# Designing a minibinder for streptogramin A acetyltransferase

The target is streptogramin A acetyltransferase from Gammaproteobacteria.

Target sequence: MSFDLRFALRRFKYLLTKLKYSRNLTIKLGKFVYVGKEVNLSSNISIGDCSYIGQFSYIAPNVHIGNFALFSDNVNIIGHDHKFDVVGTPTILSGLPVEVPTFIGDDVWLGHAVTIMRGVEIGNGSIIASNSVVTKDIPPYEIWAGVPAKKINIRFTPDQIKKHESFLNDFKNGLIELKHDRNLEGIR

Starting binder: GYTKEEVIEQLKEFFDADEPEKEGDRYYFKIEDYEGYLDPNITAYVYVYDDDDGDVVLEFVFKLN

In silico complex, binder last:
Amino acid sequence: MSFDLRFALRRFKYLLTKLKYSRNLTIKLGKFVYVGKEVNLSSNISIGDCSYIGQFSYIAPNVHIGNFALFSDNVNIIGHDHKFDVVGTPTILSGLPVEVPTFIGDDVWLGHAVTIMRGVEIGNGSIIASNSVVTKDIPPYEIWAGVPAKKINIRFTPDQIKKHESFLNDFKNGLIELKHDRNLEGIR
Amino acid sequence: GYTKEEVIEQLKEFFDADEPEKEGDRYYFKIEDYEGYLDPNITAYVYVYDDDDGDVVLEFVFKLN
Repeated sequence: MSFDLRFALRRFKYLLTKLKYSRNLTIKLGKFVYVGKEVNLSSNISIGDCSYIGQFSYIAPNVHIGNFALFSDNVNIIGHDHKFDVVGTPTILSGLPVEVPTFIGDDVWLGHAVTIMRGVEIGNGSIIASNSVVTKDIPPYEIWAGVPAKKINIRFTPDQIKKHESFLNDFKNGLIELKHDRNLEGIR
Repeated sequence: GYTKEEVIEQLKEFFDADEPEKEGDRYYFKIEDYEGYLDPNITAYVYVYDDDDGDVVLEFVFKLN
């Protein structure tokens, strides 16, 4: 591999990210992960390879993010709500419901200031427009927007989805190895 | 590709730093923080030198203060 200064500098950032979160054994970070400044990662978090979490984001406990995820700044995944259905007991006194996992697939793009309610599953290749609030599961390769978010488009044709999924699956199964980050974070 | 001098100039911009220190035949930057990523007790040292084959090397070393 020839020397590549830009990759060397990005590798420094990836190392800093790993070092910053190394003391929390409930956080699992893949290769080439960048987590921006002032991000709050809670407990029991996993982030797949080549994923980017924008600055000032908050990630609730029990959130599992796939490979090639792209989160813009100020993304919030909210996970700890009180029970609200205990008759005769005020909400603040009702305790917390059973914590459920939140799943974010591979190659998901979350726009600036997107809010995700806990317990949803966001399918591979989905795109969520800036300032949206996601309250439901999102099927793969759909584009959603709004408060609450609704489907506004699809990303690819069925044949294009097959090709895209072939890459994602081959990578996940170890059939593709990135020797270089291939400049995935072209924003830096 | 890059010469050692070209790498040093790019690192000055990347870290917003002055001239690196010299240690023998290698240069280094002492980085006490980068965008809030480093624990206050940890310092990063970024070394720039030519290896035995004449290729430029960047080496990152993290040390406790």

All structures and changes in binding described here are computed, and none has been confirmed by experiment.

## Contacts along the target's helix

Is a binder mutant with Tyr2 to Lys, Ile42 to Glu and Val56 to Met worse at binding than the starting design? No, it is predicted to be better, and becomes the current lead. Glu42 reaches the target where Ile did not, resting against Leu19 and forming a salt bridge with Arg23. Met56 packs on target Phe3, which Val only grazed. These gains may outweigh the loss of Tyr2's contacts with target Phe3 and Leu5.

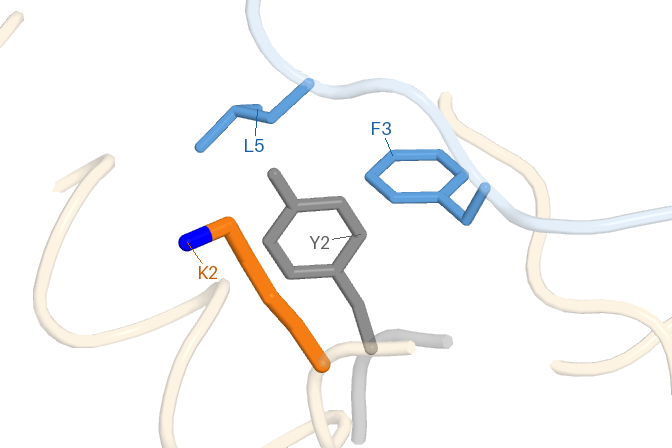
Tyr2 to Lys near target Phe3 and Leu5, with the old side chain gray, the new one orange and target residues blue. Each close-up shows one of several predicted models, with close polar atoms joined by dashes; the text counts only contacts that most of the models share.

How does a mutant with Glu35 to Trp, Ala44 to Val and Leu58 to Met bind compared with the current lead? More tightly, by prediction, so all three mutations are kept. The large ring of Trp35 lies against target Lys37, which Glu hardly reached. Met58 preserves Leu's packing on target Phe3 and Ala8 and its backbone hydrogen bond to Arg11. Val44 trades Ala's contact with target Phe12 for light touches across Phe12, Leu15, Leu16 and Leu19. No single mutation can be credited.

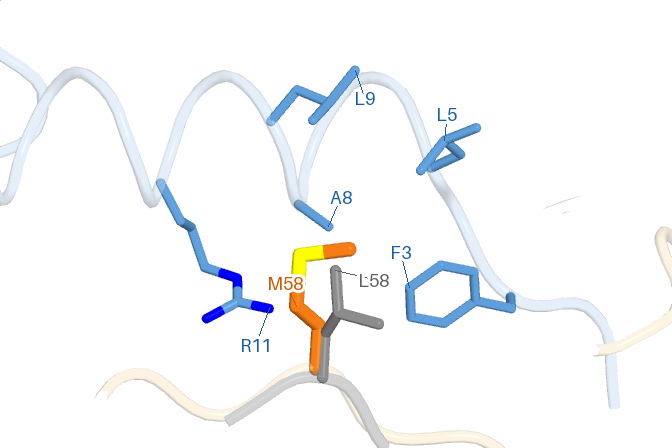
Leu58 to Met near target Phe3, Ala8 and Arg11.

## Around target Phe12 and Leu16

In which direction do Tyr34 to Trp, Gly36 to Gln and Val44 to Tyr push binding? Steeply downward in the prediction, and the lead stands. The mutant has no reliable placement, so its contacts are unknown. In the lead, binder Tyr34 covers target Phe12 and Leu16, and Gly36 skims Lys20. Tyr44 could crowd the hydrophobic face of the target's helix, or the loop could need glycine's flexibility.

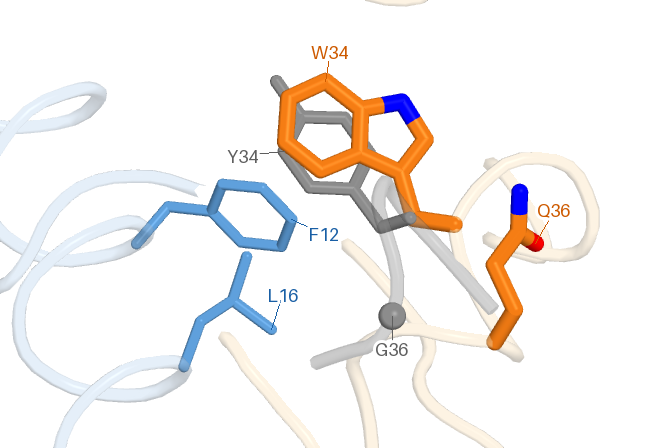
Tyr34 to Trp and Gly36 to Gln, overlaid on the lead's pose near target Phe12 and Leu16.

What should Gly36 to Lys with Val44 to Phe do to complex formation? It is predicted to be strongly disfavoured, with no dependable pose, and both mutations are dropped. Again a ring replaces the compact Val on the binder's third strand, and again Gly36 is lost. Lys36 might also be repelled by target Lys20.

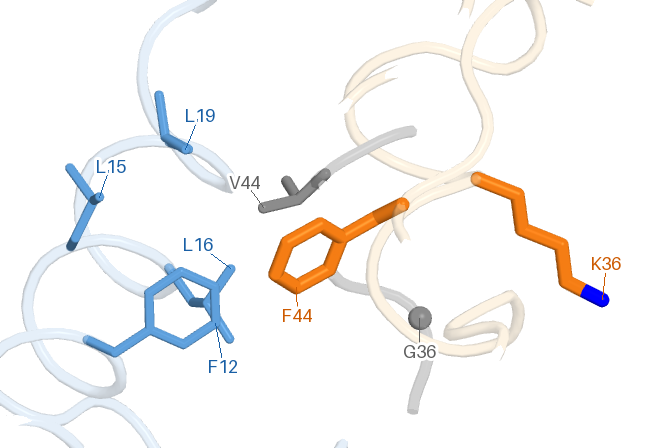
Val44 to Phe and Gly36 to Lys, with target Phe12, Leu15, Leu16 and Leu19.

Would a mutant with Phe15 to Ser, Asp39 to Asn and Val44 to Leu improve on the current lead? No, it is a major predicted setback, and its docking is uncertain. Ser removes the ring that meets target Phe12, and neutral Asn cannot keep Asp's salt bridge to target Arg23. Every enlargement of Val44 so far has fared badly, though always alongside other mutations.

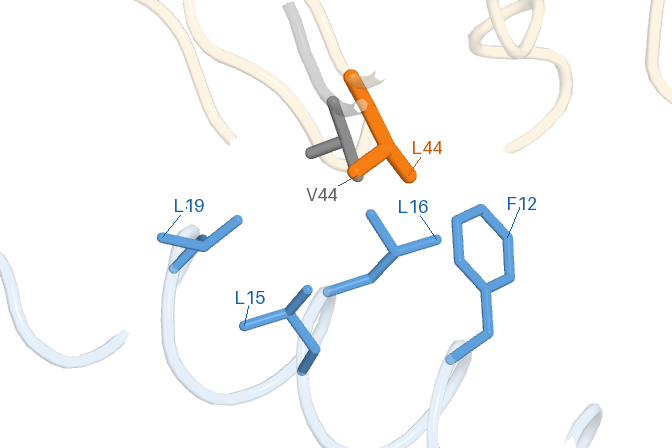
Val44 to Leu, overlaid on the lead's pose near target Phe12, Leu15, Leu16 and Leu19.

Would Tyr34 to Trp alone leave the binder binding any differently? Yes, more strongly in the model, and this mutant takes the lead. Trp meets the same target residues, Phe12 and Leu16, and its broader ring probably covers them more fully. This suggests that the earlier Trp34 mutant suffered from Gln36, Tyr44 or both.

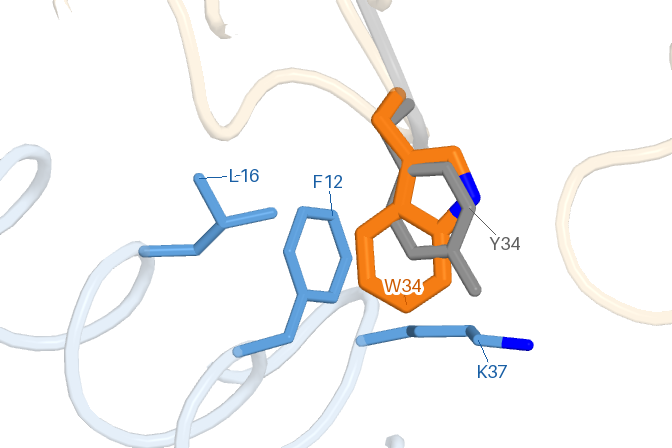
Tyr34 to Trp beside target Phe12, Leu16 and Lys37.

Is a mutant with Phe14 to Trp, Val44 to Ala and Phe60 to Trp worse at binding than the current lead? Yes, it is predicted to be far worse, yields no trustworthy complex and is set aside. Binder Phe14 lies against target Leu9, Phe12 and Lys13, and Phe60 against Arg11, Phe12 and Leu15. Ala44 was tolerated in earlier designs, so the bulkier rings are the likelier problem.

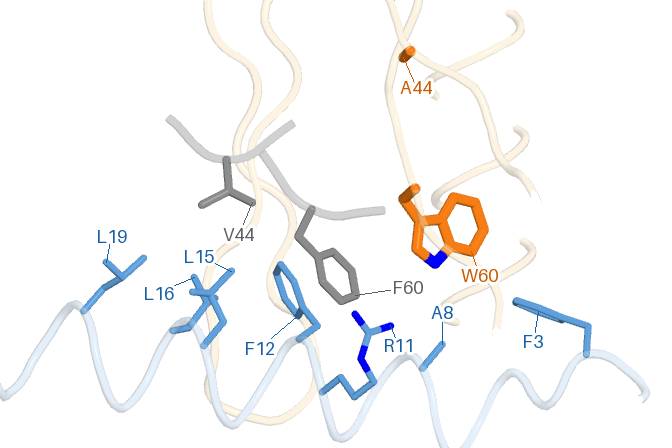
Phe60 to Trp and Val44 to Ala, overlaid on the lead's pose near target Arg11, Phe12 and Leu15.

## The helix face and its edges

How does a mutant with Leu38 to Ser, Asp39 to Glu and Phe60 to Leu compare with the current lead? Its predicted binding is much weaker and its pose unresolved, so the lead is unchanged. Ser gives up the hydrophobic side chain touching target Leu16, and Leu60 offers less surface to target Phe12 and Leu15. Glu39 keeps the charge that pairs with target Arg23, making lost packing the more plausible cause.

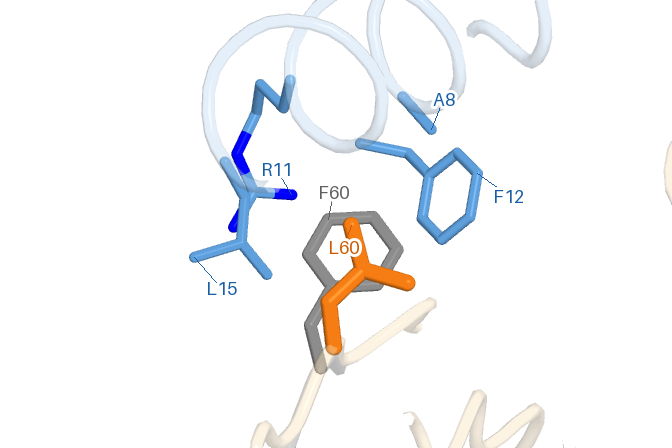
Phe60 to Leu, overlaid on the lead's pose near target Arg11, Phe12 and Leu15.

Which way do Lys2 to His, Gln10 to Arg and Val57 to Lys move binding? Sharply downward, the model says, leaving no convincing pose, and none is kept. Gln10 packs on target Leu5, while Lys2 and Val57 only brush target Leu5 and Phe3, respectively. Added positive charge may suit this hydrophobic end poorly, but such light contacts do not readily explain so large a fall.

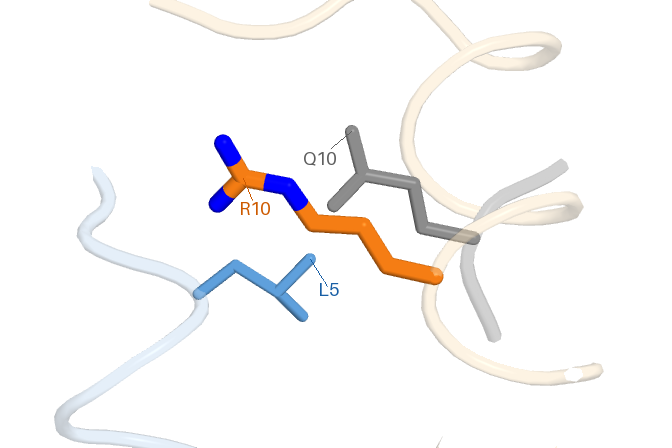
Gln10 to Arg beside target Leu5.

What effect should Phe14 to Ala, Phe60 to Asp and Phe62 to Leu have on complex formation? It is predicted to be heavily disfavoured, with no settled arrangement, so the lead holds. The mutations strip away the rings of Phe14 and Phe60, which flank target Phe12, and that of Phe62, which meets target Leu19. Burying Asp against a hydrophobic surface would probably add a further cost.

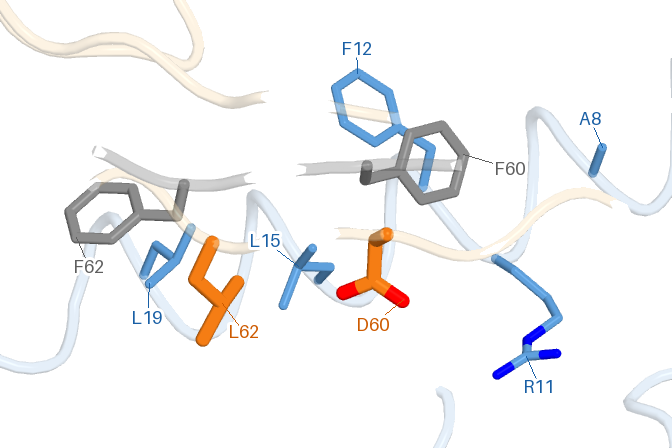
Phe60 to Asp and Phe62 to Leu near target Phe12, Leu15 and Leu19.

## Around target Arg23

Would exchanging the current lead for a mutant with Tyr27 to Ser and Asp39 to Glu be an improvement? No, the prediction is a severe setback, with the binder's position left in doubt. Glu could in principle still pair with target Arg23. Tyr27, on the binder's second strand, has no lasting target contact, so any harm from losing it may come through the binder's fold.

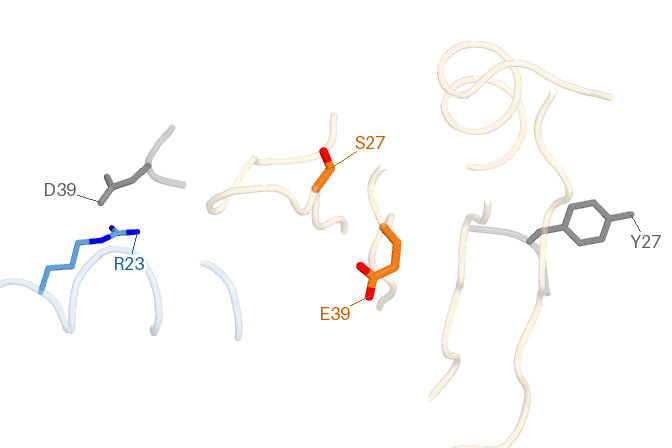
Asp39 to Glu and Tyr27 to Ser, overlaid on the lead's pose with target Arg23.

Would Asp39 to Glu with Asp50 to Leu make the binder bind any differently? Yes, it is expected to bind more strongly, and becomes the current lead. Glu39 retains the packing and salt bridge with target Arg23, while position 50 stays clear of the target. Binder Trp34 gains contact with target Lys13 and Lys37, and Leu38 leaves target Leu16. Neither mutation is isolated, but Glu39 is evidently acceptable here, which shifts suspicion to its earlier partners: Ser27, and Ser38 or Leu60.

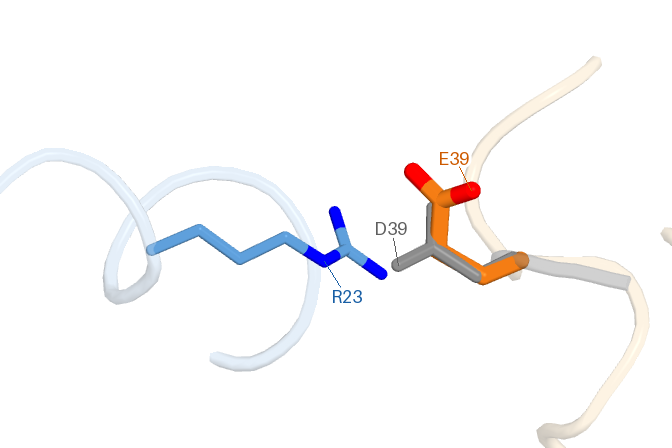
Asp39 to Glu beside target Arg23.

Is a mutant with Lys2 to Thr, Tyr37 to Leu and Glu39 to Gln worse at binding than the current lead? Yes, far worse by prediction, with no credible pose, and it is discarded. Binder Tyr37 packs on target Leu16, Thr17, Lys20 and Lys37 and hydrogen-bonds to the backbone of target Val35, Gly36 and Lys37. Leu has neither its ring nor its hydroxyl. Gln39 also removes a charge facing target Arg23, and Thr2 shortens the side chain touching target Leu5.

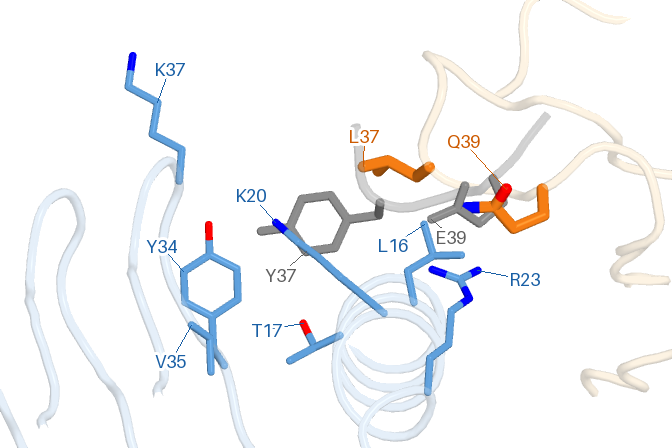
Tyr37 to Leu and Glu39 to Gln near target Leu16, Lys20, Arg23 and Lys37.

## Hydrophobic and charged contacts

How does the Phe14 to His mutant bind relative to the current lead? Much more weakly, according to the model, which cannot place it with confidence, so Phe stays. As the only mutation, it shows that this position matters. His is smaller and more polar, and probably fits poorly against target Leu9, Phe12 and Lys13. Together with the Trp and Ala mutants, this suggests that the site favors Phe's size and nonpolar character.

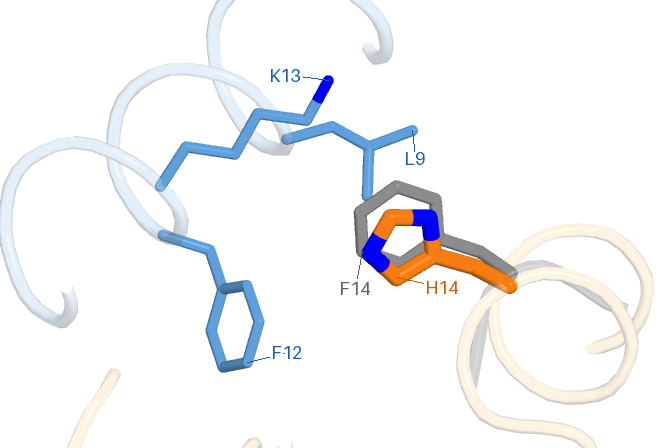
Phe14 to His, overlaid on the lead's pose near target Leu9, Phe12 and Lys13.

In which direction do Glu42 to Ile, Met56 to Val and Met58 to Leu push binding? Far downward in the prediction, with no clear pose, and the lead is retained. All three restore starting residues. Ile cannot form the salt bridge with target Arg23, and Val previously made only glancing contact with target Phe3. Leu58 once made the same contacts as Met, so it is the least obvious suspect.

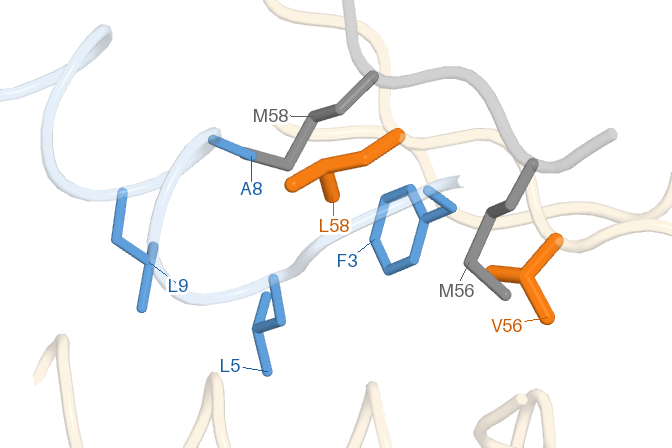
Met58 to Leu and Met56 to Val near target Phe3 and Ala8.

What would Leu38 to Val, Glu39 to Lys and Glu42 to Gln do to complex formation? It is predicted to be greatly disfavoured, with no reliable docking, and the mutations are not adopted. Leu38 only grazes target Leu19 and Arg23, so charge is the likelier explanation. Gln42 neutralizes an acidic partner of target Arg23, and Lys39 turns another into a like charge.

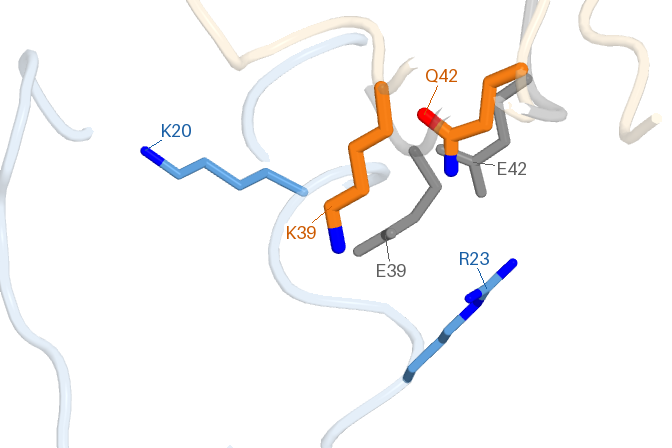
Glu39 to Lys and Glu42 to Gln near target Lys20 and Arg23.

## What the target wants from a binder

The best design overall carries Lys2, Trp34, Trp35, Glu39, Glu42, Val44, Leu50, Met56 and Met58. It is predicted to bind far better than the starting design, with a confidently modelled interface.

Final binder: GKTKEEVIEQLKEFFDADEPEKEGDRYYFKIEDWWGYLEPNETVYVYVYLDDDGDMVMEFVFKLN

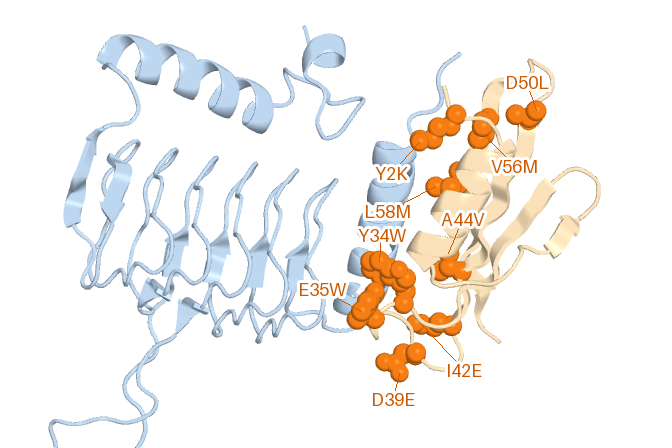
The final complex, with the target pale blue, the binder pale orange and side chains that differ from the start as orange spheres.

The predictions favor hydrophobic cover for the target's helix around Phe12, supplied by binder Phe14, Phe15, Trp34 and Phe60, with compact Val44 against target Leu15 and Phe62 against target Leu19. At one end, they favor binder Met56 and Met58 on target Phe3. At the other, they favor acidic side chains at binder positions 39 and 42 facing target Arg23. Binder Trp35 and Tyr37 pack on target Lys37, and Tyr37 also hydrogen-bonds to that loop's backbone.

The predictions argue against shrinking the central rings or making them polar, enlarging binder positions 14, 44 or 60, replacing binder Gly36, Tyr27 or Tyr37, and removing or reversing the charges facing target Arg23. Only the preferences for Trp over Tyr at 34 and Phe over His at 14 rest on single mutations; the rest are inferred from contacts and combined changes.